Q: The target is a DUF4326 domain-containing protein from Phaeodactylibacter sp.: MPKRIHRKTRYTKLPEGAVLVTRGSRWGNPFRLVEHGGEYTREESIRLYREYIIKKIREEPERYDLSLLRGKDLACSCKLEELCHGDVLLELANGPAFA

The starting antibody Fv, numbered sequentially along each chain, is: VH: DVKLVESGGGLVKPGGSLKLSCAASGFPINTPRMSWVRQTPEKRLEWVAIIEGPIQMAYYSDSVKGRFTISRDNAKNTLYLQMSSLKSEDTAMYYCTRKMRINTDVKDSMYWGQGTSVTVSS VL: DIQMTQSPASLSASVGETVTITCRASGNDKKRIAWYQQKQGKSPQLLVYNYKNSADGVPSRFSGSGSGTQYSLKINSLQPEDFGSYYCQHVEWKRTTFGGGTKLEIK

The two are predicted to dock like this:
Amino acid sequence: MPKRIHRKTRYTKLPEGAVLVTRGSRWGNPFRLVEHGGEYTREESIRLYREYIIKKIREEPERYDLSLLRGKDLACSCKLEELCHGDVLLELANGPAFA
Amino acid sequence: DVKLVESGGGLVKPGGSLKLSCAASGFPINTPRMSWVRQTPEKRLEWVAIIEGPIQMAYYSDSVKGRFTISRDNAKNTLYLQMSSLKSEDTAMYYCTRKMRINTDVKDSMYWGQGTSVTVSS
Amino acid sequence: DIQMTQSPASLSASVGETVTITCRASGNDKKRIAWYQQKQGKSPQLLVYNYKNSADGVPSRFSGSGSGTQYSLKINSLQPEDFGSYYCQHVEWKRTTFGGGTKLEIK
């Protein structure tokens, strides 16, 4: 089962085939948390990210192609015990509701 | 100090258009969630539209969806409401509002402008 | 959509009395419940957020409470400046809903 990977530093080697979904990538979460200088709680940020990324997939399907993520581990900077936009991407790319 | 000043209201015939402006000061308009709320002649408060801070992702009440567009101009620090296909039931005082967040224990509060009046009448 | 049923629609009271205004919400997220005061000719001003927390500068005679889907604003020992309209609000993460309002008038 594809899983989320905690990438502690930018220099951490990733397993072969893992995809970065960090803030610098097309998959990044623009809803910055209060603890990082934004205006969103974690719950709000993730709920908004779901709406946002579904819209992006619809509007720009070649750039936001979920097949690029299907079956792959997703690397982000969030701790594994915390909810993260990477969890939304895992669900959308690998879930039966996606089909 | 946070300040919101609405303008652009007026009298317009049914089917017409208006563009409301909200000049913001004391904060960058692209960081908080911004919204428009209207107060009808019957004194009911109705939300109209919400726009998220970091991007142009907006939500509309069912009564205005397809007719109104919320937007912002970061360079002018100004929020807009483009209204078209206006109906008599759109007659209201229109308020620009800002939502405030402090941390994960967020205050759900709104800073309100003074409003701009829109009258839709033959 | 969350509905907010506010009661009473109007209320007459004397200075010094204690009054209670209520709202029933169809959803139960206490963190998203707020109360506003609107004086004639002015925009609404926040009184209570998170259903129970007083906003900065709000007199202690105003208090909010809630149980289940029922929420209340209590005004102890009414003062002349307290007369006006009151609104409850439920804020969802991508929309907001207001109660119908309560006009508080001097008896």

A: All the structures and binding changes here come from computation, not from experiment.

Q: If VH E52D and Y59W in CDR-H2 and VL R32Y in CDR-L1 go into the antibody, is the modelled complex more or less stable?

A: The starting antibody has no reliable binding pose, so what the old residues touch is unknown. The complex is predicted to be less stable, and its pose is also uncertain. The starting antibody stays as the parent sequence.

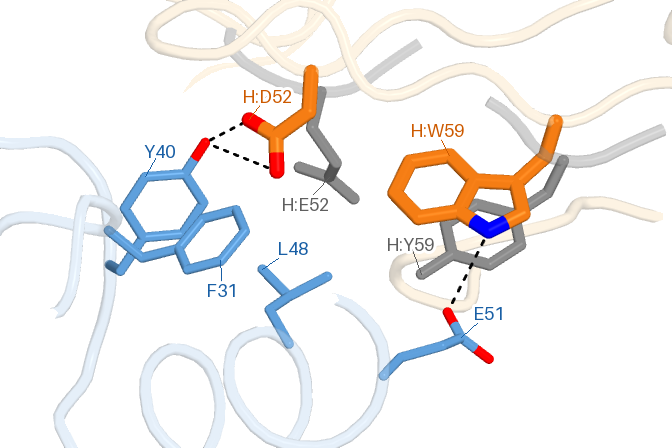
VH E52D and Y59W are shown with old side chains in gray, new ones in orange, and target F31, Y40, L48 and E51 in blue. Each close-up shows one of several predicted models, with close polar atoms joined by dashes; the text goes by what most predictions agree on, which may be fewer bonds.

Q: Is VH E52D with G53D, both in CDR-H2, an upgrade or a downgrade for predicted binding?

A: A downgrade. The pair shortens one acidic side chain and adds another in place of a flexible glycine, but without a dependable pose the cause stays open.

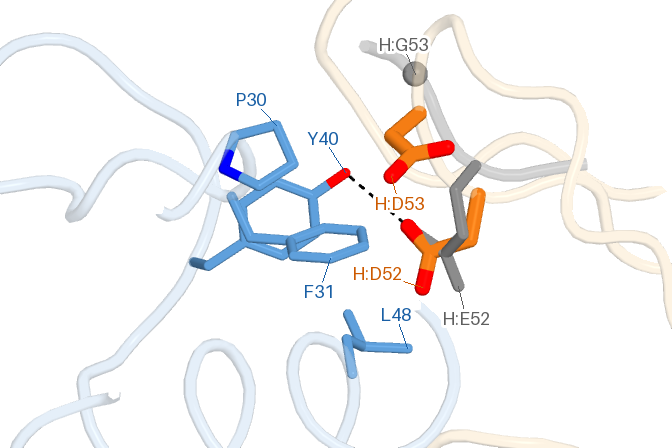
VH E52D and G53D appear with target P30, F31, Y40 and L48.

Q: Do VH E52Y, P54G and Y59I, all in CDR-H2, confer improved recognition of the target?

A: No, recognition is predicted to worsen. Trading proline for glycine may loosen the loop, though this unsettled model cannot separate that from the other two mutations.

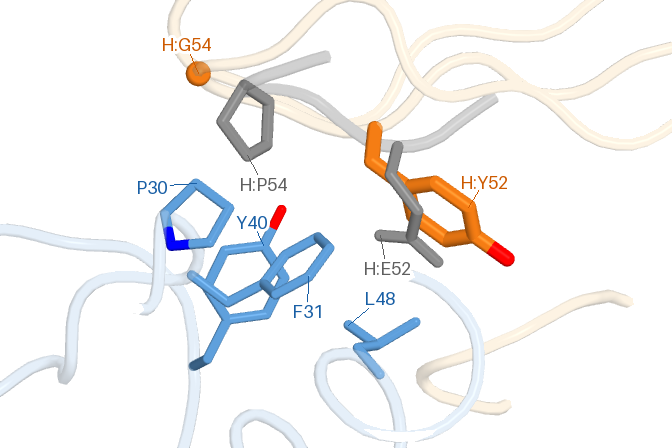
VH E52Y and P54G appear with target P30, F31, Y40 and L48.

Q: Is binding impaired by VH G53H and I55P in the same loop?

A: Yes, in the prediction it is. Both mutations narrow the backbone's choice of shapes, but there are no trustworthy contacts to explain the loss.

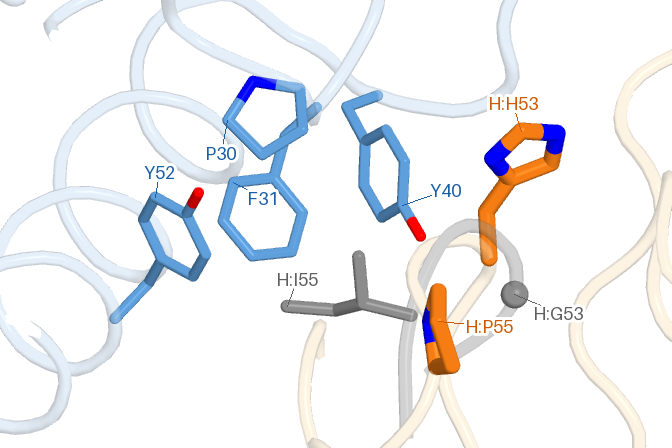
VH G53H and I55P are drawn with target P30, F31, Y40 and Y52.

Q: Is a candidate with VH E52S and I55W, plus VL W93M in CDR-L3, expected to bind better or worse than the parent sequence?

A: Worse. CDR-H2 loses a charge and gains a bulky ring, while CDR-L3 gives one up. The antibody's placement remains too uncertain to say which matters.

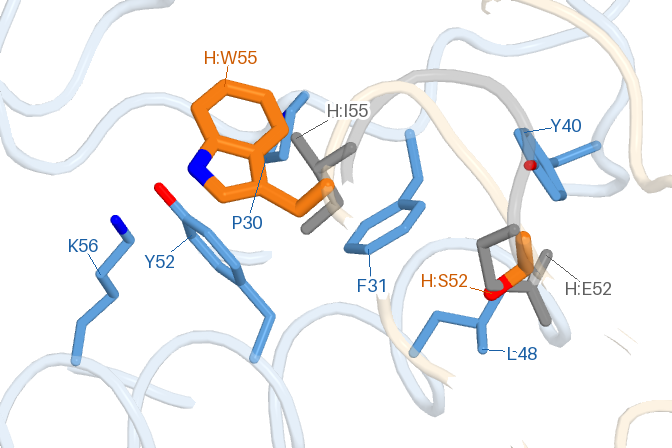
VH E52S and I55W are drawn with target P30, F31, Y40, L48, Y52 and K56.

Q: With VH I55L and VL R32D, is the complex more or less stable?

A: Less stable, as modelled, and still without a clear pose. A modest change of shape in CDR-H2 comes with a charge reversal in CDR-L1, so the leucine alone cannot be blamed.

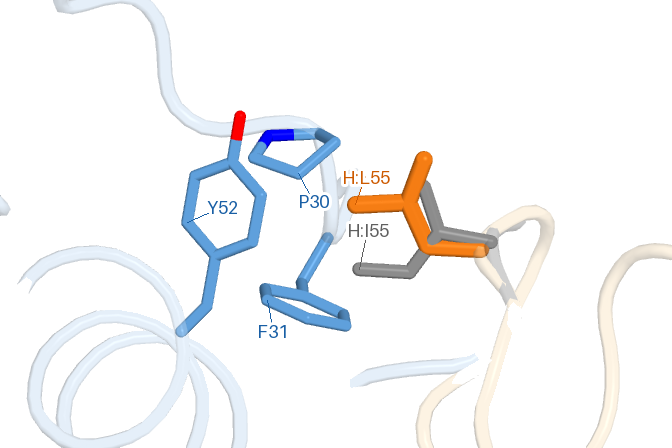
VH I55L is shown with target P30, F31 and Y52.

Q: Is replacing two prolines, through VH P32A in CDR-H1 and VH P54V in CDR-H2, an upgrade or a downgrade?

A: A predicted downgrade. The prolines may help hold their loops in shape, although no settled pose supports that inference.

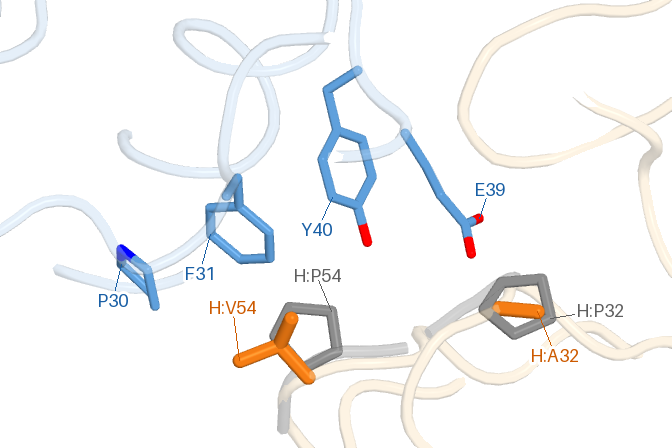
VH P32A and P54V are shown with target P30, F31, E39 and Y40.

Q: Do VH T31S in CDR-H1 and VH N103Q in CDR-H3 improve recognition?

A: No, computed recognition is about the same. Both swaps keep similar polar chemistry, and the pose remains unresolved. The parent sequence is still the starting antibody.

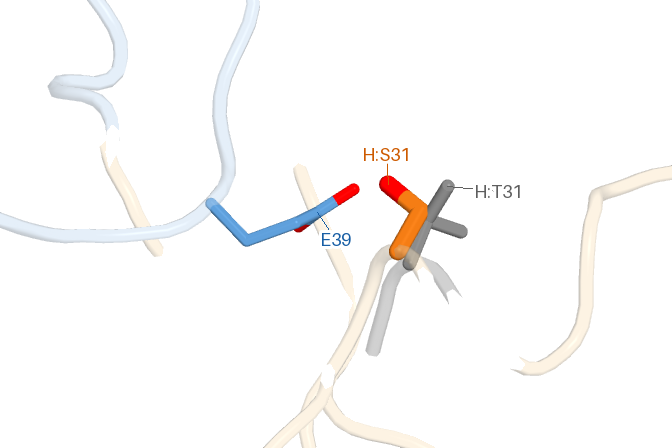
VH T31S appears with target E39.

Q: Is binding impaired by VH I55V in CDR-H2 together with VL E92D in CDR-L3?

A: Not at all; predicted binding is enhanced, and this candidate becomes the parent sequence. A credible pose now emerges, with VH V55 resting against target loop residues P30 and F31 and helix residue Y52. VL D92 makes no lasting contact in this model.

A compact side chain may fit that cluster of rings better than a longer one, which is consistent with the losses of the candidates carrying leucine or tryptophan there. Still, neither mutation is tested alone.

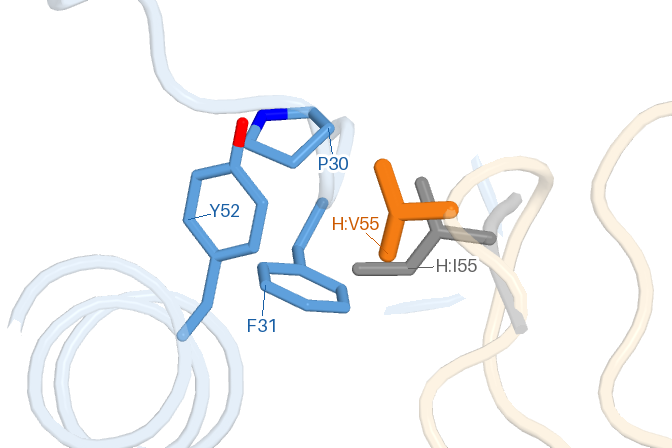
VH I55V appears with target P30, F31 and Y52.

Q: VH I102 in CDR-H3 lies against target T41. Does VH I102V bind better or worse than the parent sequence?

A: Neither; the prediction is about the same, and the mutation is not kept. The shorter valine has no persistent contact with the target, suggesting that the touch on T41 contributes little.

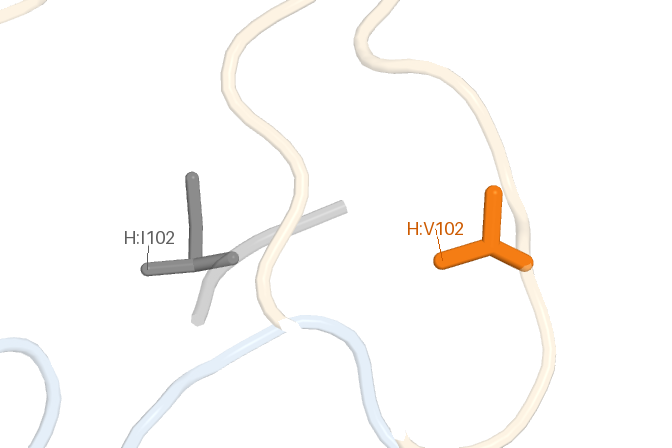
VH I102V is shown with the old antibody laid onto the new pose and no target residue near enough to draw.

Q: VH D108, also in CDR-H3, has no regular partner on the target. If VH I102W and D108Y go in together, is the complex more or less stable?

A: About equally stable in the model, so the parent sequence stands. Neither new ring settles on the target. The contact with target T41 goes, as does one between VH P32 and target E39. Extra aromatic bulk seems to buy nothing here.

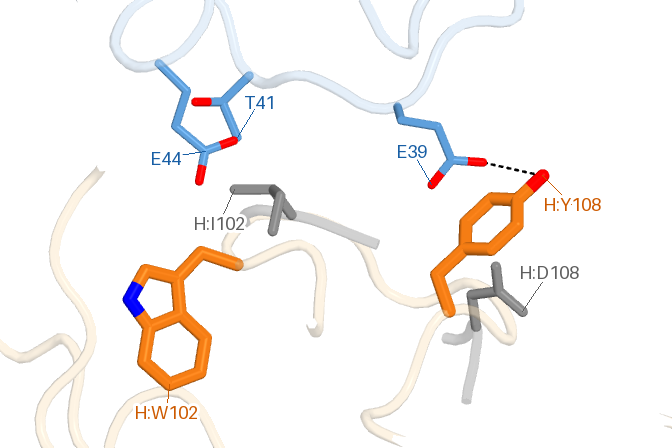
VH I102W and D108Y are drawn with target E39, T41 and E44.

Q: VH E52 in CDR-H2 sits against target F31 and L48 and hydrogen-bonds to target Y40. Is VH E52L an upgrade or a downgrade?

A: An upgrade in predicted binding, and it joins the parent sequence. Leucine keeps the contacts with F31 and L48 while giving up the hydrogen bond. Elsewhere, VH R33 gains a hydrogen bond to the backbone of target E39, and VH M57 leaves target F31.

Burying a charge against hydrophobic side chains probably costs more than the hydrogen bond repays, and leucine offers similar bulk without that cost. Aspartate, serine and tyrosine match it less well in size or polarity, though their candidates also carry other mutations.

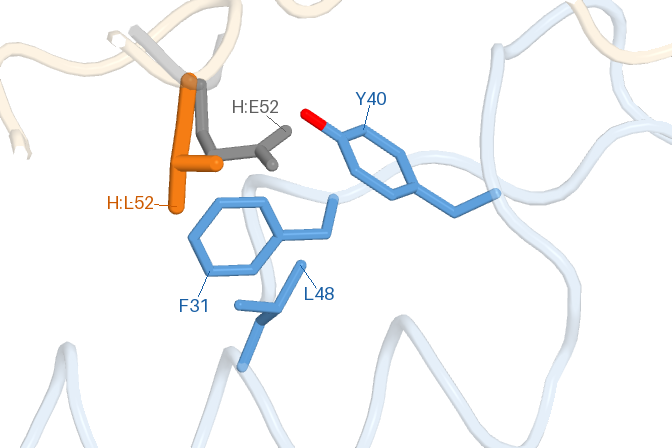
VH E52L is drawn with target F31, Y40 and L48.

Q: In CDR-H1, VH N30 has no stable contact, while VH R33 bonds to the target's E39 backbone, leans on Y40 and forms a salt bridge with E44. Do VH N30S and R33M improve recognition?

A: No, predicted recognition worsens, and both are dropped. Methionine still touches Y40 but can make neither polar interaction, and the serine finds no partner. VH K107 picks up the bond to the E39 backbone, apparently without making up the difference. Losing a positive charge beside this acidic patch is the likely cause, though the pair does not isolate it.

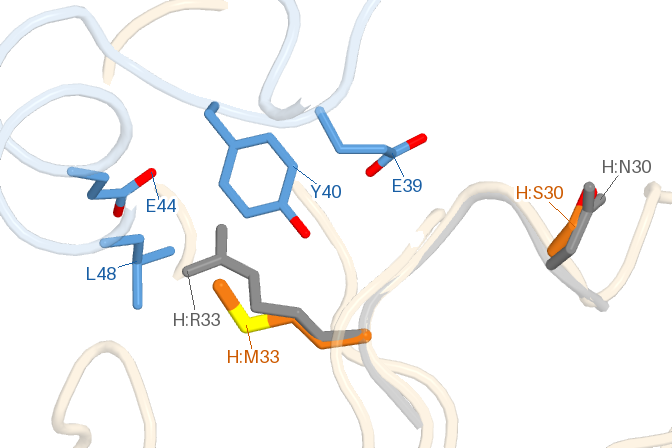
VH N30S and R33M are shown with target E39, Y40, E44 and L48.

Q: VL W93 in CDR-L3 lies against target E44 and R47, whereas VH Q56 in CDR-H2 and VH M100 in CDR-H3 have no consistent contacts. Is binding impaired by VH Q56D and M100K with VL W93V?

A: On the contrary, it is predicted to strengthen, and all three enter the parent sequence. VL V93 nestles against target Y40, E44 and L48. VH K100 only grazes target E39, and VH D56 has no steady partner.

VH R33 exchanges its previous contacts for a salt bridge with target E39, VH M57 returns to target F31, and VH R101 meets target V34. The smaller valine may let the surfaces fit together differently, and lysine may suit the acidic surroundings, but the credit belongs to the set.

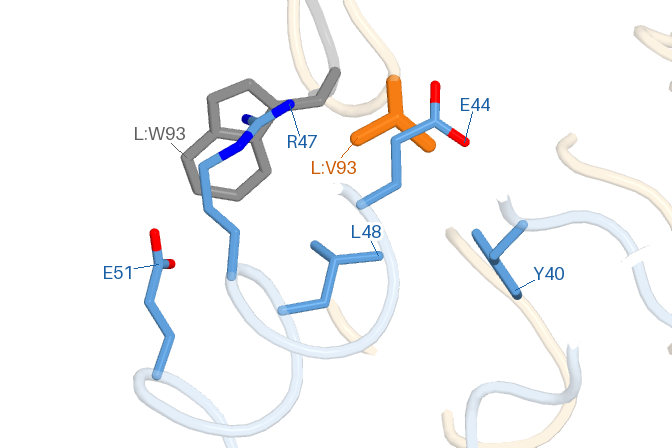
VL W93V is shown with target Y40, E44, R47, L48 and E51.

Q: In CDR-H2, the backbone of VH G53 hydrogen-bonds to target Y40, and VH V55 touches target P30, F31 and Y52. Does a candidate with VH G53P and V55T bind better or worse than the parent sequence?

A: Better, by prediction, and both are carried forward. The two positions keep the same partners, so contacts do not explain the gain. Proline may steady the loop in its bound shape, while threonine preserves valine's compact, branched outline.

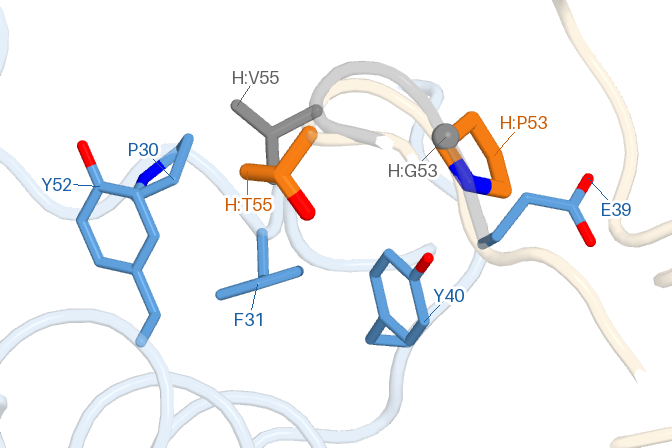
VH G53P and V55T appear with target P30, F31, E39, Y40 and Y52.

Q: Which design comes out best overall?

A: The one carrying VH E52L, G53P, I55T, Q56D and M100K with VL E92D and W93V. It is predicted to bind far better than the start, with a confidently modelled interface: VH: DVKLVESGGGLVKPGGSLKLSCAASGFPINTPRMSWVRQTPEKRLEWVAIILPPTDMAYYSDSVKGRFTISRDNAKNTLYLQMSSLKSEDTAMYYCTRKKRINTDVKDSMYWGQGTSVTVSS VL: DIQMTQSPASLSASVGETVTITCRASGNDKKRIAWYQQKQGKSPQLLVYNYKNSADGVPSRFSGSGSGTQYSLKINSLQPEDFGSYYCQHVDVKRTTFGGGTKLEIK

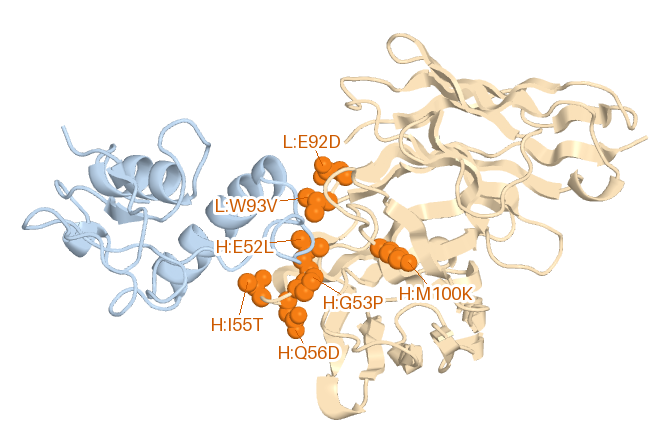
The whole final complex shows the target in pale blue, the antibody in pale orange, and side chains that differ from the start as orange spheres.

Q: What does this target want from a binder?

A: The predictions favor a compact, probably rigid CDR-H2 over its hydrophobic patch. That means leucine at VH 52 against target L48, proline at VH 53 with its backbone bonded to target Y40, proline at VH 54 on target P30, and a small branched residue at VH 55 among target P30, F31 and Y52. Along the target helix, VH M57 covers E51 and Y52, while VH Y59 touches L48 and hydrogen-bonds to E51.

Around that patch, they favor complementary charges. In the final model, VH R33 pairs with target E39, VH R101 with target E44, and VL D92 with target R47. VL K94 pairs with target E51, despite lying near the like charge of R47. A small hydrophobic residue at VL 93 fits against target Y40, E44 and L48.

The clearest thing to avoid is an acid at VH 52. Combined mutations argue more tentatively against bulk at VH 55 and against replacing VH R33, P54 or Y59. Added aromatic rings at VH 102 and 108 bring no predicted benefit.